The target was a bacterial BrnT family toxin.

Target sequence: MNNKNKFEWDENKRQSNIDKHGIDFEDAIQIFEDRMRVEAPSSQKGEERYITFGVVNEVVLAVVYTNRNNVKRIISARVAHENERRIYYFQE

Starting antibody Fv, with heavy (HC) and light (LC) chains each numbered sequentially: VH: QVHLQQSGAELLRPGTSVKMSCKASGYTFTNFGIGWTKQRPGHGLEWIGDIISKNGDTNYNEKFKGKATLTADKSSSTAYMQFSSLTSEDSAIYYCARIIPNPEALFAMDYWGQGTSVTVSS VL: DIILTQDELSNPVTSGESVSISCRSSKSMLEDTDVDYLNWFLQRPGQSPQLLIYLASNRFSGVSDRFSGSGSGTDFTLEISRVKAEDVGVYYCQQIDDSTITFGGGTKLEIK

All structures and binding outcomes here came from computation, and none was measured in an experiment.

## Trial 1: HC Asp50 and LC Asp34

HC Asp50, in CDR-H2, was changed to Ser, and LC Asp34, in CDR-L1, to Thr. The first had formed a salt bridge with target Arg86, the second a hydrogen bond with target Ser76. Predicted affinity was far lower, and the starting design remained the parent. The variant could not be placed reliably on the toxin. Serine cannot balance an arginine's charge, a plausible cause, although the LC mutation may have contributed.

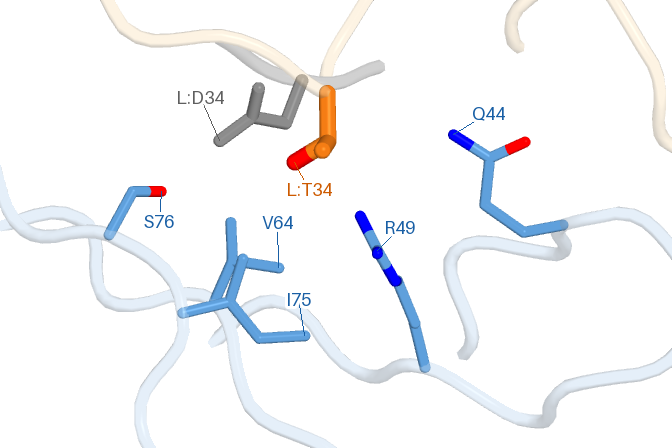
LC Asp34 to Thr, with the old side chain gray, the new one orange, and target residues including Arg49, Ile75 and Ser76 blue. Here and below, any dashes link polar atoms that lie close in one sampled model; the text follows the consensus of the predictions, so the two can differ.

## Trial 2: HC Phe107 and LC Ser99

This trial paired HC Phe107 to Gln with LC Ser99 to Tyr. The CDR-H3 phenylalanine had rested against Asn83, Arg86 and Ile87 on a target helix, and the CDR-L3 serine against target Glu82. The pair gave lower predicted affinity and was dropped. HC Gln107 hydrogen-bonded to Asn83 and Arg86 but no longer packed on Ile87, while LC Tyr99 still met Glu82. The new polar bonds probably did not repay the lost hydrophobic contact.

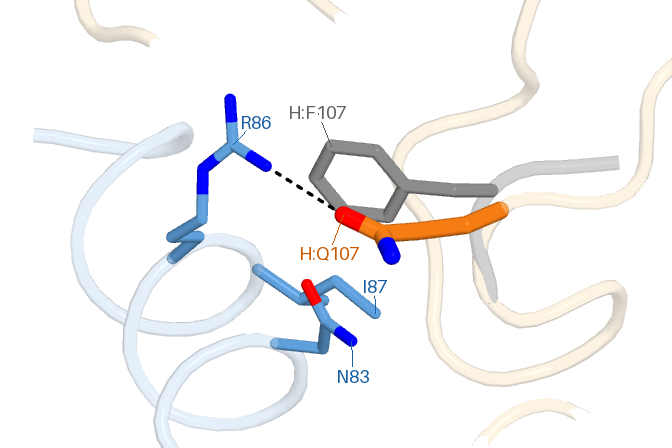
HC Phe107 to Gln beside target Asn83, Arg86 and Ile87.

## Trial 3: HC Pro101 and LC Asp36

HC Pro101 to Val came with LC Asp36 to Asn. The proline, in CDR-H3, had lain against target Phe90, while the CDR-L1 aspartate had no persistent contact. Predicted affinity was higher, and this variant became the parent. HC Val101 reached target Ile87 as well as Phe90, whereas LC Asn36 only grazed target Gln44. Better coverage of two hydrophobic residues a helical turn apart seemed the likelier explanation, though neither mutation was tested alone.

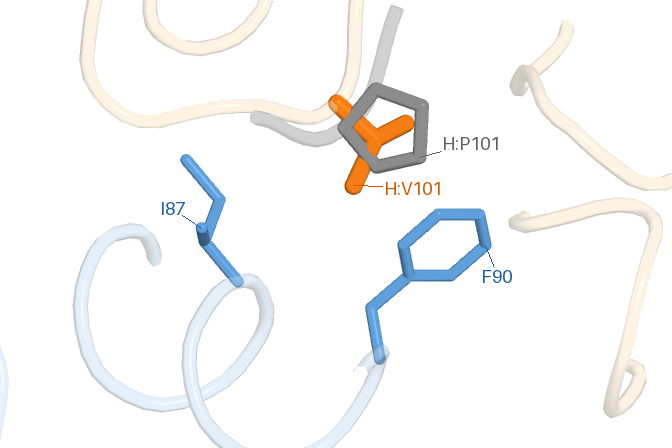
HC Pro101 to Val beside target Ile87 and Phe90.

## Trial 4: HC Ile52 and LC Asp98

The mutations were HC Ile52 to Trp and LC Asp98 to Trp. The CDR-H2 isoleucine had packed against target Arg86 and Phe90. The CDR-L3 aspartate had touched target His81 and hydrogen-bonded to the Glu82 backbone and to Asn83, despite lying near Glu82's negative charge. The variant was discarded with much lower predicted affinity. No dependable binding mode emerged, perhaps because one or both indoles were too large for these closely fitted sites.

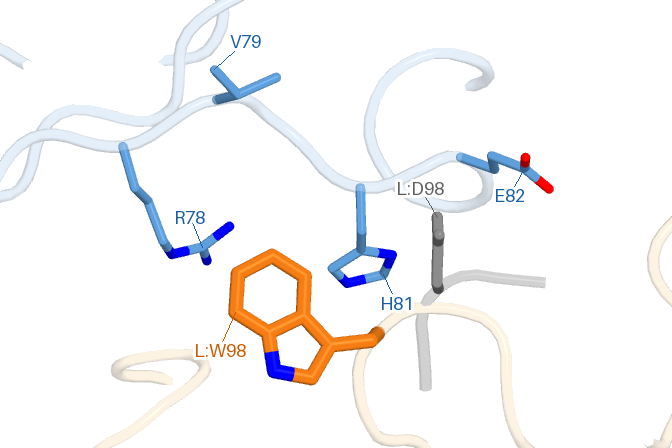
LC Asp98 to Trp near target Arg78, Val79, His81 and Glu82.

## Trial 5: HC Thr58 and LC Asp98

HC Thr58, which only brushed target Arg86, became Tyr. So did LC Asp98, with its hydrogen bonds to target Glu82 and Asn83. Predicted affinity came out lower, so the parent stayed. HC Tyr58 remained peripheral, and LC Tyr98 kept only the packing against target His81. Removing the like-charge pairing apparently did not compensate for losing the hydrogen bonds.

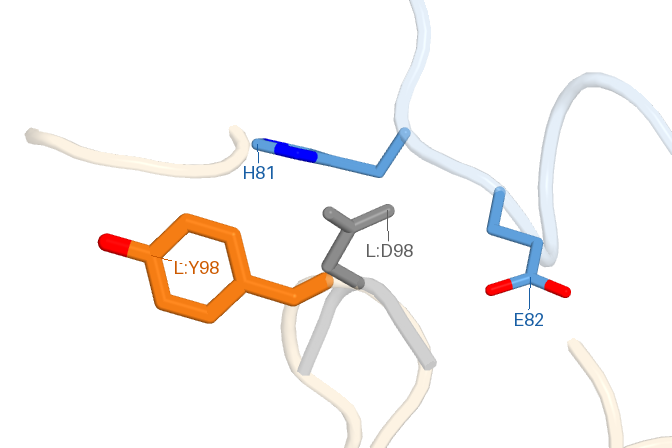
LC Asp98 to Tyr beside target His81 and Glu82.

## Trial 6: HC Lys54 and Thr58

Both mutations lay in CDR-H2: HC Lys54 to Phe and HC Thr58 to Gln. The lysine had packed on target Phe90 and hydrogen-bonded to its backbone, while the threonine skimmed target Arg86. Predicted affinity was essentially unchanged, and neither mutation was kept. HC Phe54 retained the packing without the hydrogen bond, and HC Gln58 stayed at the margin. That bond therefore looked dispensable, or replaceable by aromatic contact.

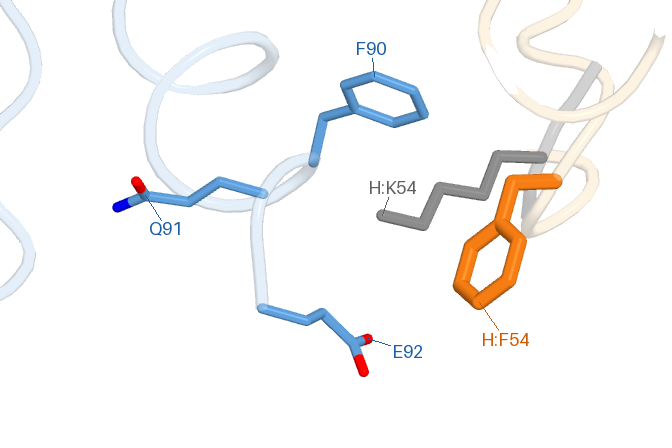
HC Lys54 to Phe near target Phe90, Gln91 and Glu92.

## Trial 7: HC Thr58 and LC Tyr37

HC Thr58 to Phe, at the fringe near target Arg86, accompanied LC Tyr37 to Phe. The CDR-L1 tyrosine had both packed against and hydrogen-bonded to target Glu84. With predicted affinity lower, the parent was retained. LC Phe37 made only glancing contact with target Arg78 and Glu84, and LC Val35 lost its packing on target Ile51. Since HC Phe58 remained marginal, the missing hydroxyl was the more likely cause.

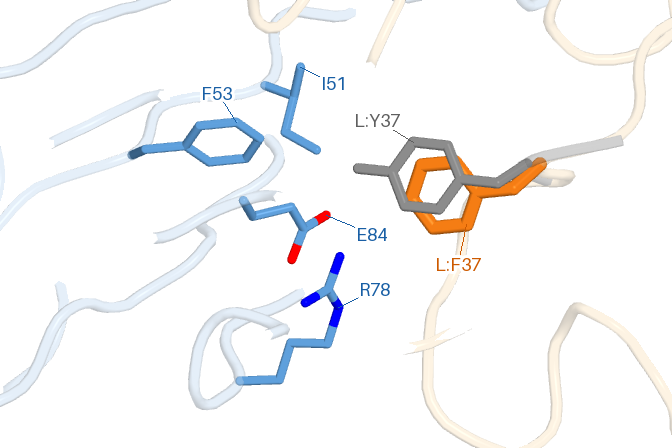
LC Tyr37 to Phe among target Ile51, Phe53, Arg78 and Glu84.

## Trial 8: HC Leu106 and LC Leu55

HC Leu106 to Tyr was combined with LC Leu55 to Asp. The CDR-H3 leucine had sat against target Glu84 and Ile87, and the CDR-L2 leucine had no consistent partner. There was no appreciable change in predicted affinity, and the parent stood. HC Tyr106 added packing on target Asn83, while LC Asp55 stayed unengaged. LC Tyr37 lost its hold on Glu84, so gains and losses may have cancelled.

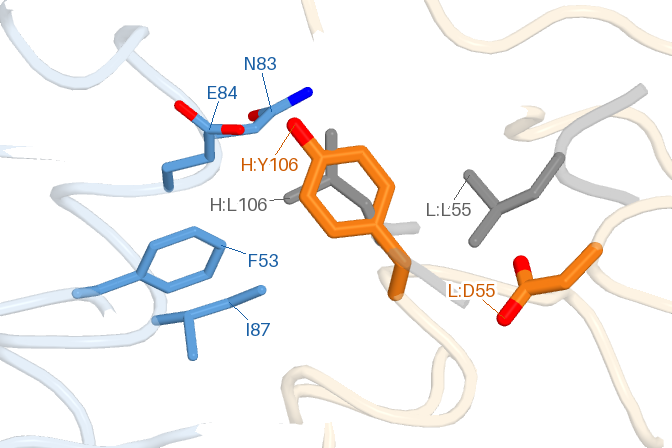
HC Leu106 to Tyr and LC Leu55 to Asp, shown with target Phe53, Asn83, Glu84 and Ile87.

## Trial 9: HC Lys54 and Pro103

Here the mutations were HC Lys54 to Arg and HC Pro103 to Gly. The lysine had engaged target Phe90, and the CDR-H3 proline had packed against target Val38, Glu39, Ala40, Phe53 and Ile87. Together they gave higher predicted affinity, and both passed into the new parent.

HC Arg54 still packed on Phe90, but HC Gly103 scarcely reached target Ala40 and Pro41. The gains appeared elsewhere: HC Asn59 hydrogen-bonded to target Asn83, HC Phe107 met target Glu84 in place of Arg86, and LC Glu31 formed a salt bridge with target Lys20. A more flexible loop may have let the antibody settle differently, but the local contacts did not explain the result.

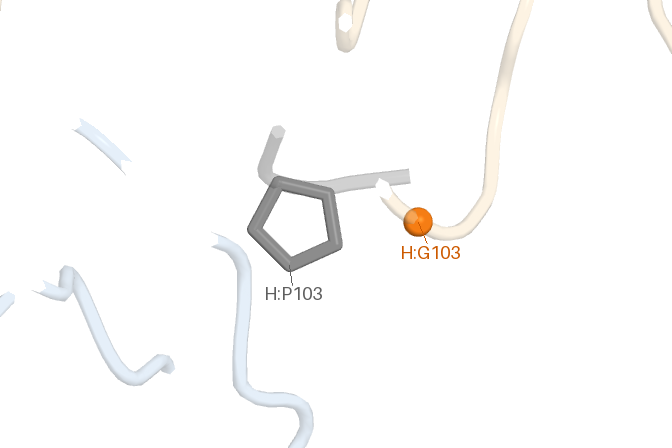
HC Pro103 to Gly, with the old binder laid onto the new pose and no target residue near enough to draw.

## Trial 10: HC Asp50 and LC Val35

HC Asp50 to Thr was tried with LC Val35 to Trp. The aspartate had paired with target Arg86, and the CDR-L1 valine had nestled against target Ser42 and Ile51. Predicted affinity was sharply lower, and the variant was set aside. Its position on the toxin was uncertain. As in trial 1, a neutral residue had replaced a charge partner of Arg86, though crowding by the tryptophan could also have been responsible.

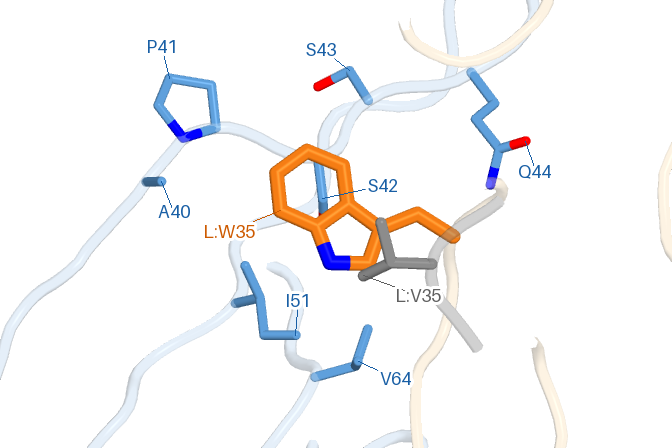
LC Val35 to Trp, with the variant laid onto the earlier design's pose near target residues including Ser42, Gln44 and Ile51.

## Trial 11: HC Thr58 and Val101

HC Thr58 to Asp was paired with HC Val101 to Met. The threonine had grazed target Arg86, and the valine had covered target Ile87 and Phe90. Predicted affinity held about level, leaving the parent in place. HC Met101 kept both hydrophobic contacts and added a backbone hydrogen bond to target Gln91, while HC Asp58 formed no salt bridge. Either aliphatic side chain seemed adequate for this patch.

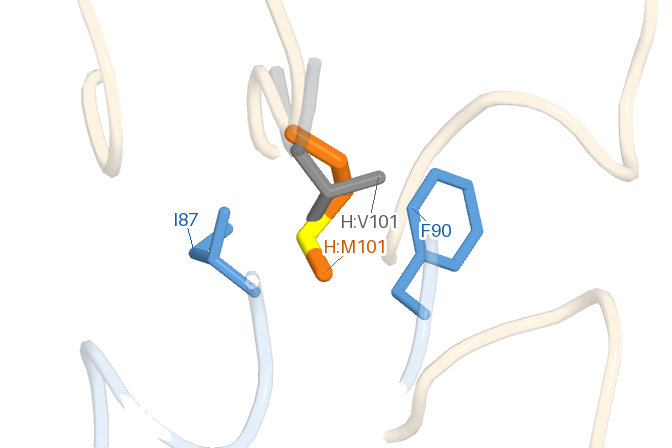
HC Val101 to Met beside target Ile87 and Phe90.

## Trial 12: HC Arg54 and LC Asn58

HC Arg54, which lay on target Phe90, became Trp. LC Asn58, which hydrogen-bonded from CDR-L2 to the backbone of target Ser43, became Lys. The result was lower predicted affinity, and neither was carried forward. HC Trp54 still packed on Phe90, and LC Lys58 kept the hydrogen bond while adding packing on target Ser43 and Gln44. The contacts offered no explanation for the decline.

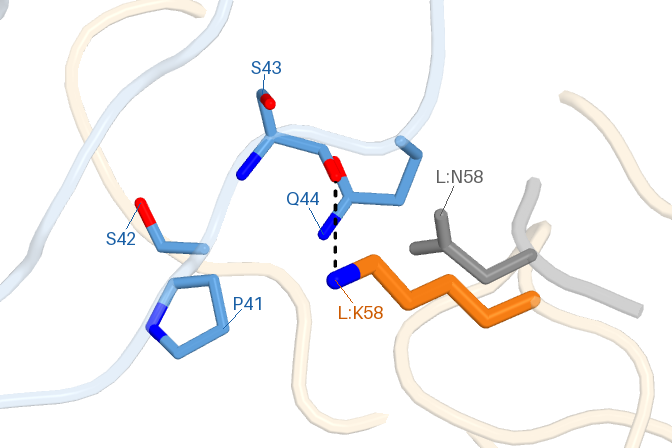
LC Asn58 to Lys beside the target loop from Pro41 to Gln44.

## Trial 13: HC Asn59 and LC Leu55

The trial combined HC Asn59 to Lys with LC Leu55 to Tyr. The CDR-H2 asparagine had hydrogen-bonded to target Asn83, and the leucine had by now come to rest on target Ser42. Predicted affinity was lower than for the parent, which was kept. HC Lys59 exchanged its hydrogen bond for a salt bridge with target Glu82 and packing on Arg86, while LC Tyr55 hardly touched target Pro41. LC Ser99 also lost contact with Glu82. The salt bridge, close to a positive arginine, may have been worth less than the contacts it displaced.

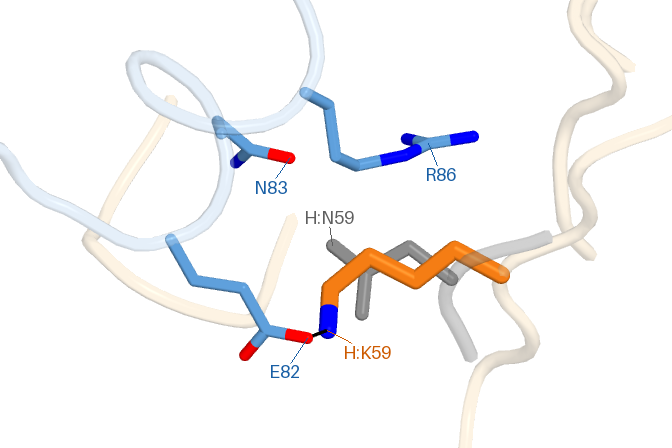
HC Asn59 to Lys near target Glu82, Asn83 and Arg86.

## Trial 14: HC Thr30 and LC Leu55

HC Thr30 to Asp came with LC Leu55 to Phe. The CDR-H1 threonine had just reached target Phe90, and the leucine had packed on target Ser42. Predicted affinity barely moved, and the parent was unchanged. HC Asp30 found no stable partner, while LC Phe55 preserved the Ser42 contact. Both sites appeared fairly permissive. The HC Asn59 bond to target Asn83 also disappeared, suggesting that it was not essential.

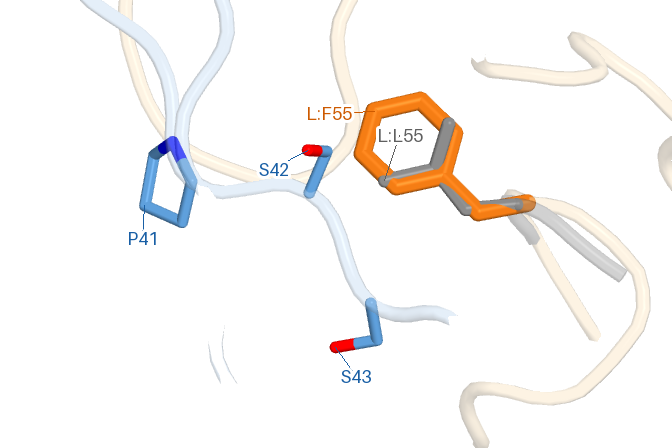
LC Leu55 to Phe beside target Pro41, Ser42 and Ser43.

## Trial 15: LC Asn36 and Asp98

LC Asn36 was returned to Asp, and LC Asp98 was changed to His. In this parent, the asparagine had hydrogen-bonded to target Gln44, and the aspartate to target His81, Glu82 and Asn83. The pair was rejected, its predicted affinity far lower. LC Asp36 lost steady contact, and LC His98 kept its backbone bonds to Asn83 but not the bond to Glu82. The LC Glu31 salt bridge with target Lys20 also vanished. Like tryptophan and tyrosine before it, histidine may have fitted position 98 poorly, although the reversion could share the blame.

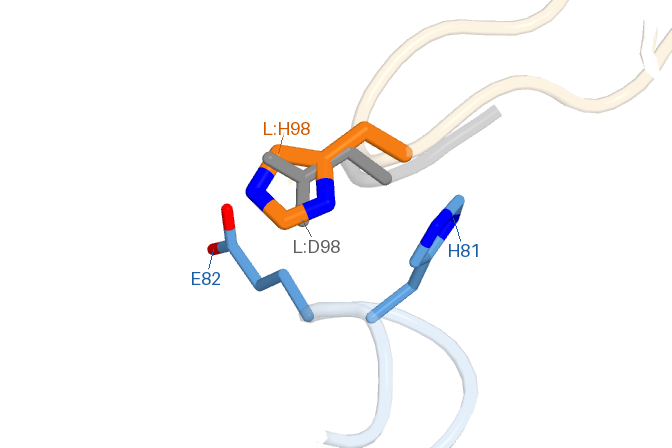
LC Asp98 to His beside target His81 and Glu82.

## Trial 16: HC Asp57 and Glu104

The mutations were HC Asp57 to Leu and HC Glu104 to Val. The CDR-H2 aspartate had held target Arg86 through a salt bridge and a backbone hydrogen bond, while the CDR-H3 glutamate brushed target Pro41. A large drop in predicted affinity left the parent in place. HC Leu57 kept only the backbone bond, HC Val104 packed on Pro41, and LC Glu31 lost target Lys20. Removing one of the two carboxylates around Arg86 was probably costly.

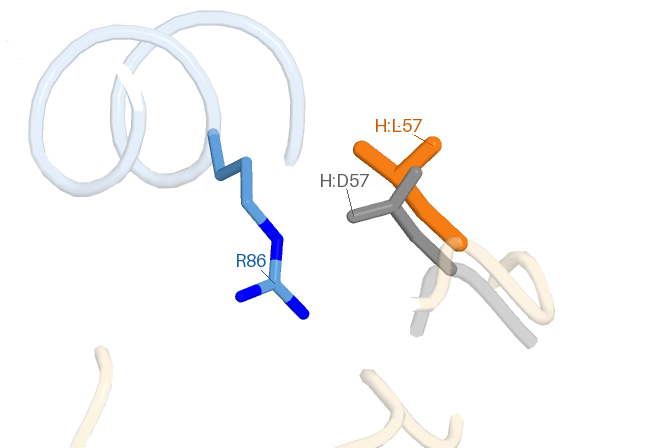
HC Asp57 to Leu beside target Arg86.

## Trial 17: HC Asp57 and LC Tyr37

HC Asp57 to Asn was tested with LC Tyr37 to Trp. The aspartate had been paired with target Arg86, and the tyrosine bonded to target Glu84. Predicted affinity proved lower, and both mutations were dropped. HC Asn57 still hydrogen-bonded to Arg86 but could not form a salt bridge. LC Trp37 packed on target Ile51 instead of Glu84, and the LC Glu31 bridge to target Lys20 was again lost. Either the missing charge or the missing hydroxyl could have accounted for the result.

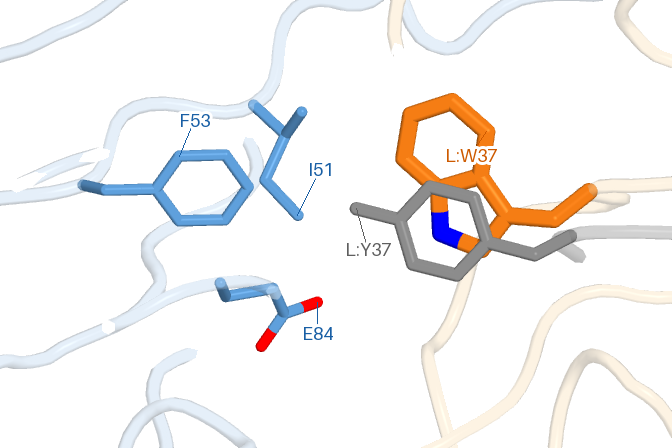
LC Tyr37 to Trp among target Ile51, Phe53 and Glu84.

## Trial 18: HC Asp57 and Phe107

HC Asp57 to Glu was combined with HC Phe107 to Gly. The aspartate had bridged to target Arg86, and the phenylalanine had packed against target Asn83, Glu84 and Ile87. Predicted affinity was much lower, so the parent remained. HC Glu57 kept the salt bridge but brought its charge near target Glu82. HC Gly107 hardly contacted Ile87, and HC Val101 lost its packing there too. Uncovering Ile87, as in trial 2, was a likely cause, possibly compounded by charge repulsion.

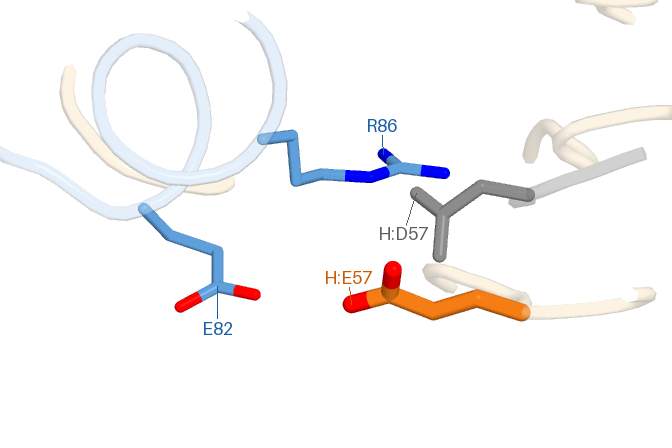
HC Asp57 to Glu near target Glu82 and Arg86.

## The resulting design

The best design was the trial 9 variant, carrying HC Lys54 to Arg, HC Pro101 to Val, HC Pro103 to Gly and LC Asp36 to Asn. Its predicted affinity was far higher than that of the starting antibody, and its interface was modelled with confidence.

Final sequence: VH: QVHLQQSGAELLRPGTSVKMSCKASGYTFTNFGIGWTKQRPGHGLEWIGDIISRNGDTNYNEKFKGKATLTADKSSSTAYMQFSSLTSEDSAIYYCARIIVNGEALFAMDYWGQGTSVTVSS VL: DIILTQDELSNPVTSGESVSISCRSSKSMLEDTDVNYLNWFLQRPGQSPQLLIYLASNRFSGVSDRFSGSGSGTDFTLEISRVKAEDVGVYYCQQIDDSTITFGGGTKLEIK

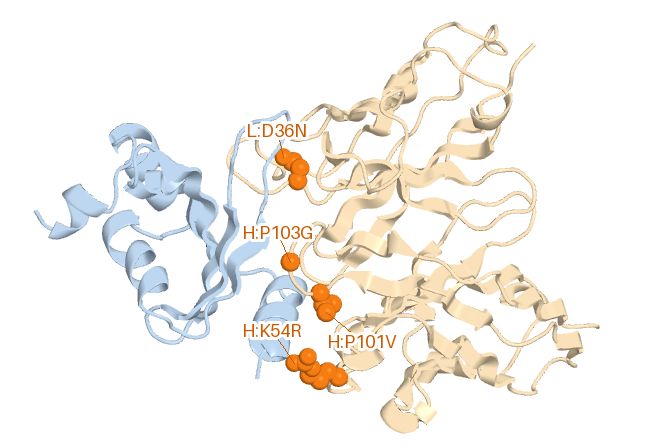
The whole final complex, with the target pale blue, the binder pale orange, and side chains that differ from the start as orange spheres.

## What the target wanted

The predictions favored a binder centred on the target helix from Glu82 to Phe90, although paired mutations left each residue's role an inference. Target Arg86 was best served by two short acidic side chains, HC Asp50 and Asp57. Target Ile87 and Phe90 suited hydrophobic cover from HC Ile52, Leu106, Phe107 and either valine or methionine at HC 101. HC Arg54 lay on Phe90, and the best design gave up the proline contacts at HC 103 for a flexible glycine.

On the light chain, the models preferred the compact LC Asp98 against target His81 to Asn83, and the hydroxyl-bearing LC Tyr37 against target Glu84. LC Val35 fitted against target Ser42 and Ile51, the neutral LC Asn36 bonded to target Gln44, and LC Glu31 paired with target Lys20. HC 30, HC 58 and LC 55 tolerated some substitutions without a predicted gain.

The changes to avoid, on these predictions, were neutralizing either partner of Arg86, removing the ring at HC 107, replacing LC Tyr37, and putting bulky rings at LC 98. Tryptophan at HC 52 or LC 35 was also suspect. Extra contacts did not by themselves mean higher predicted affinity, particularly when they came at the expense of the fit along that helix.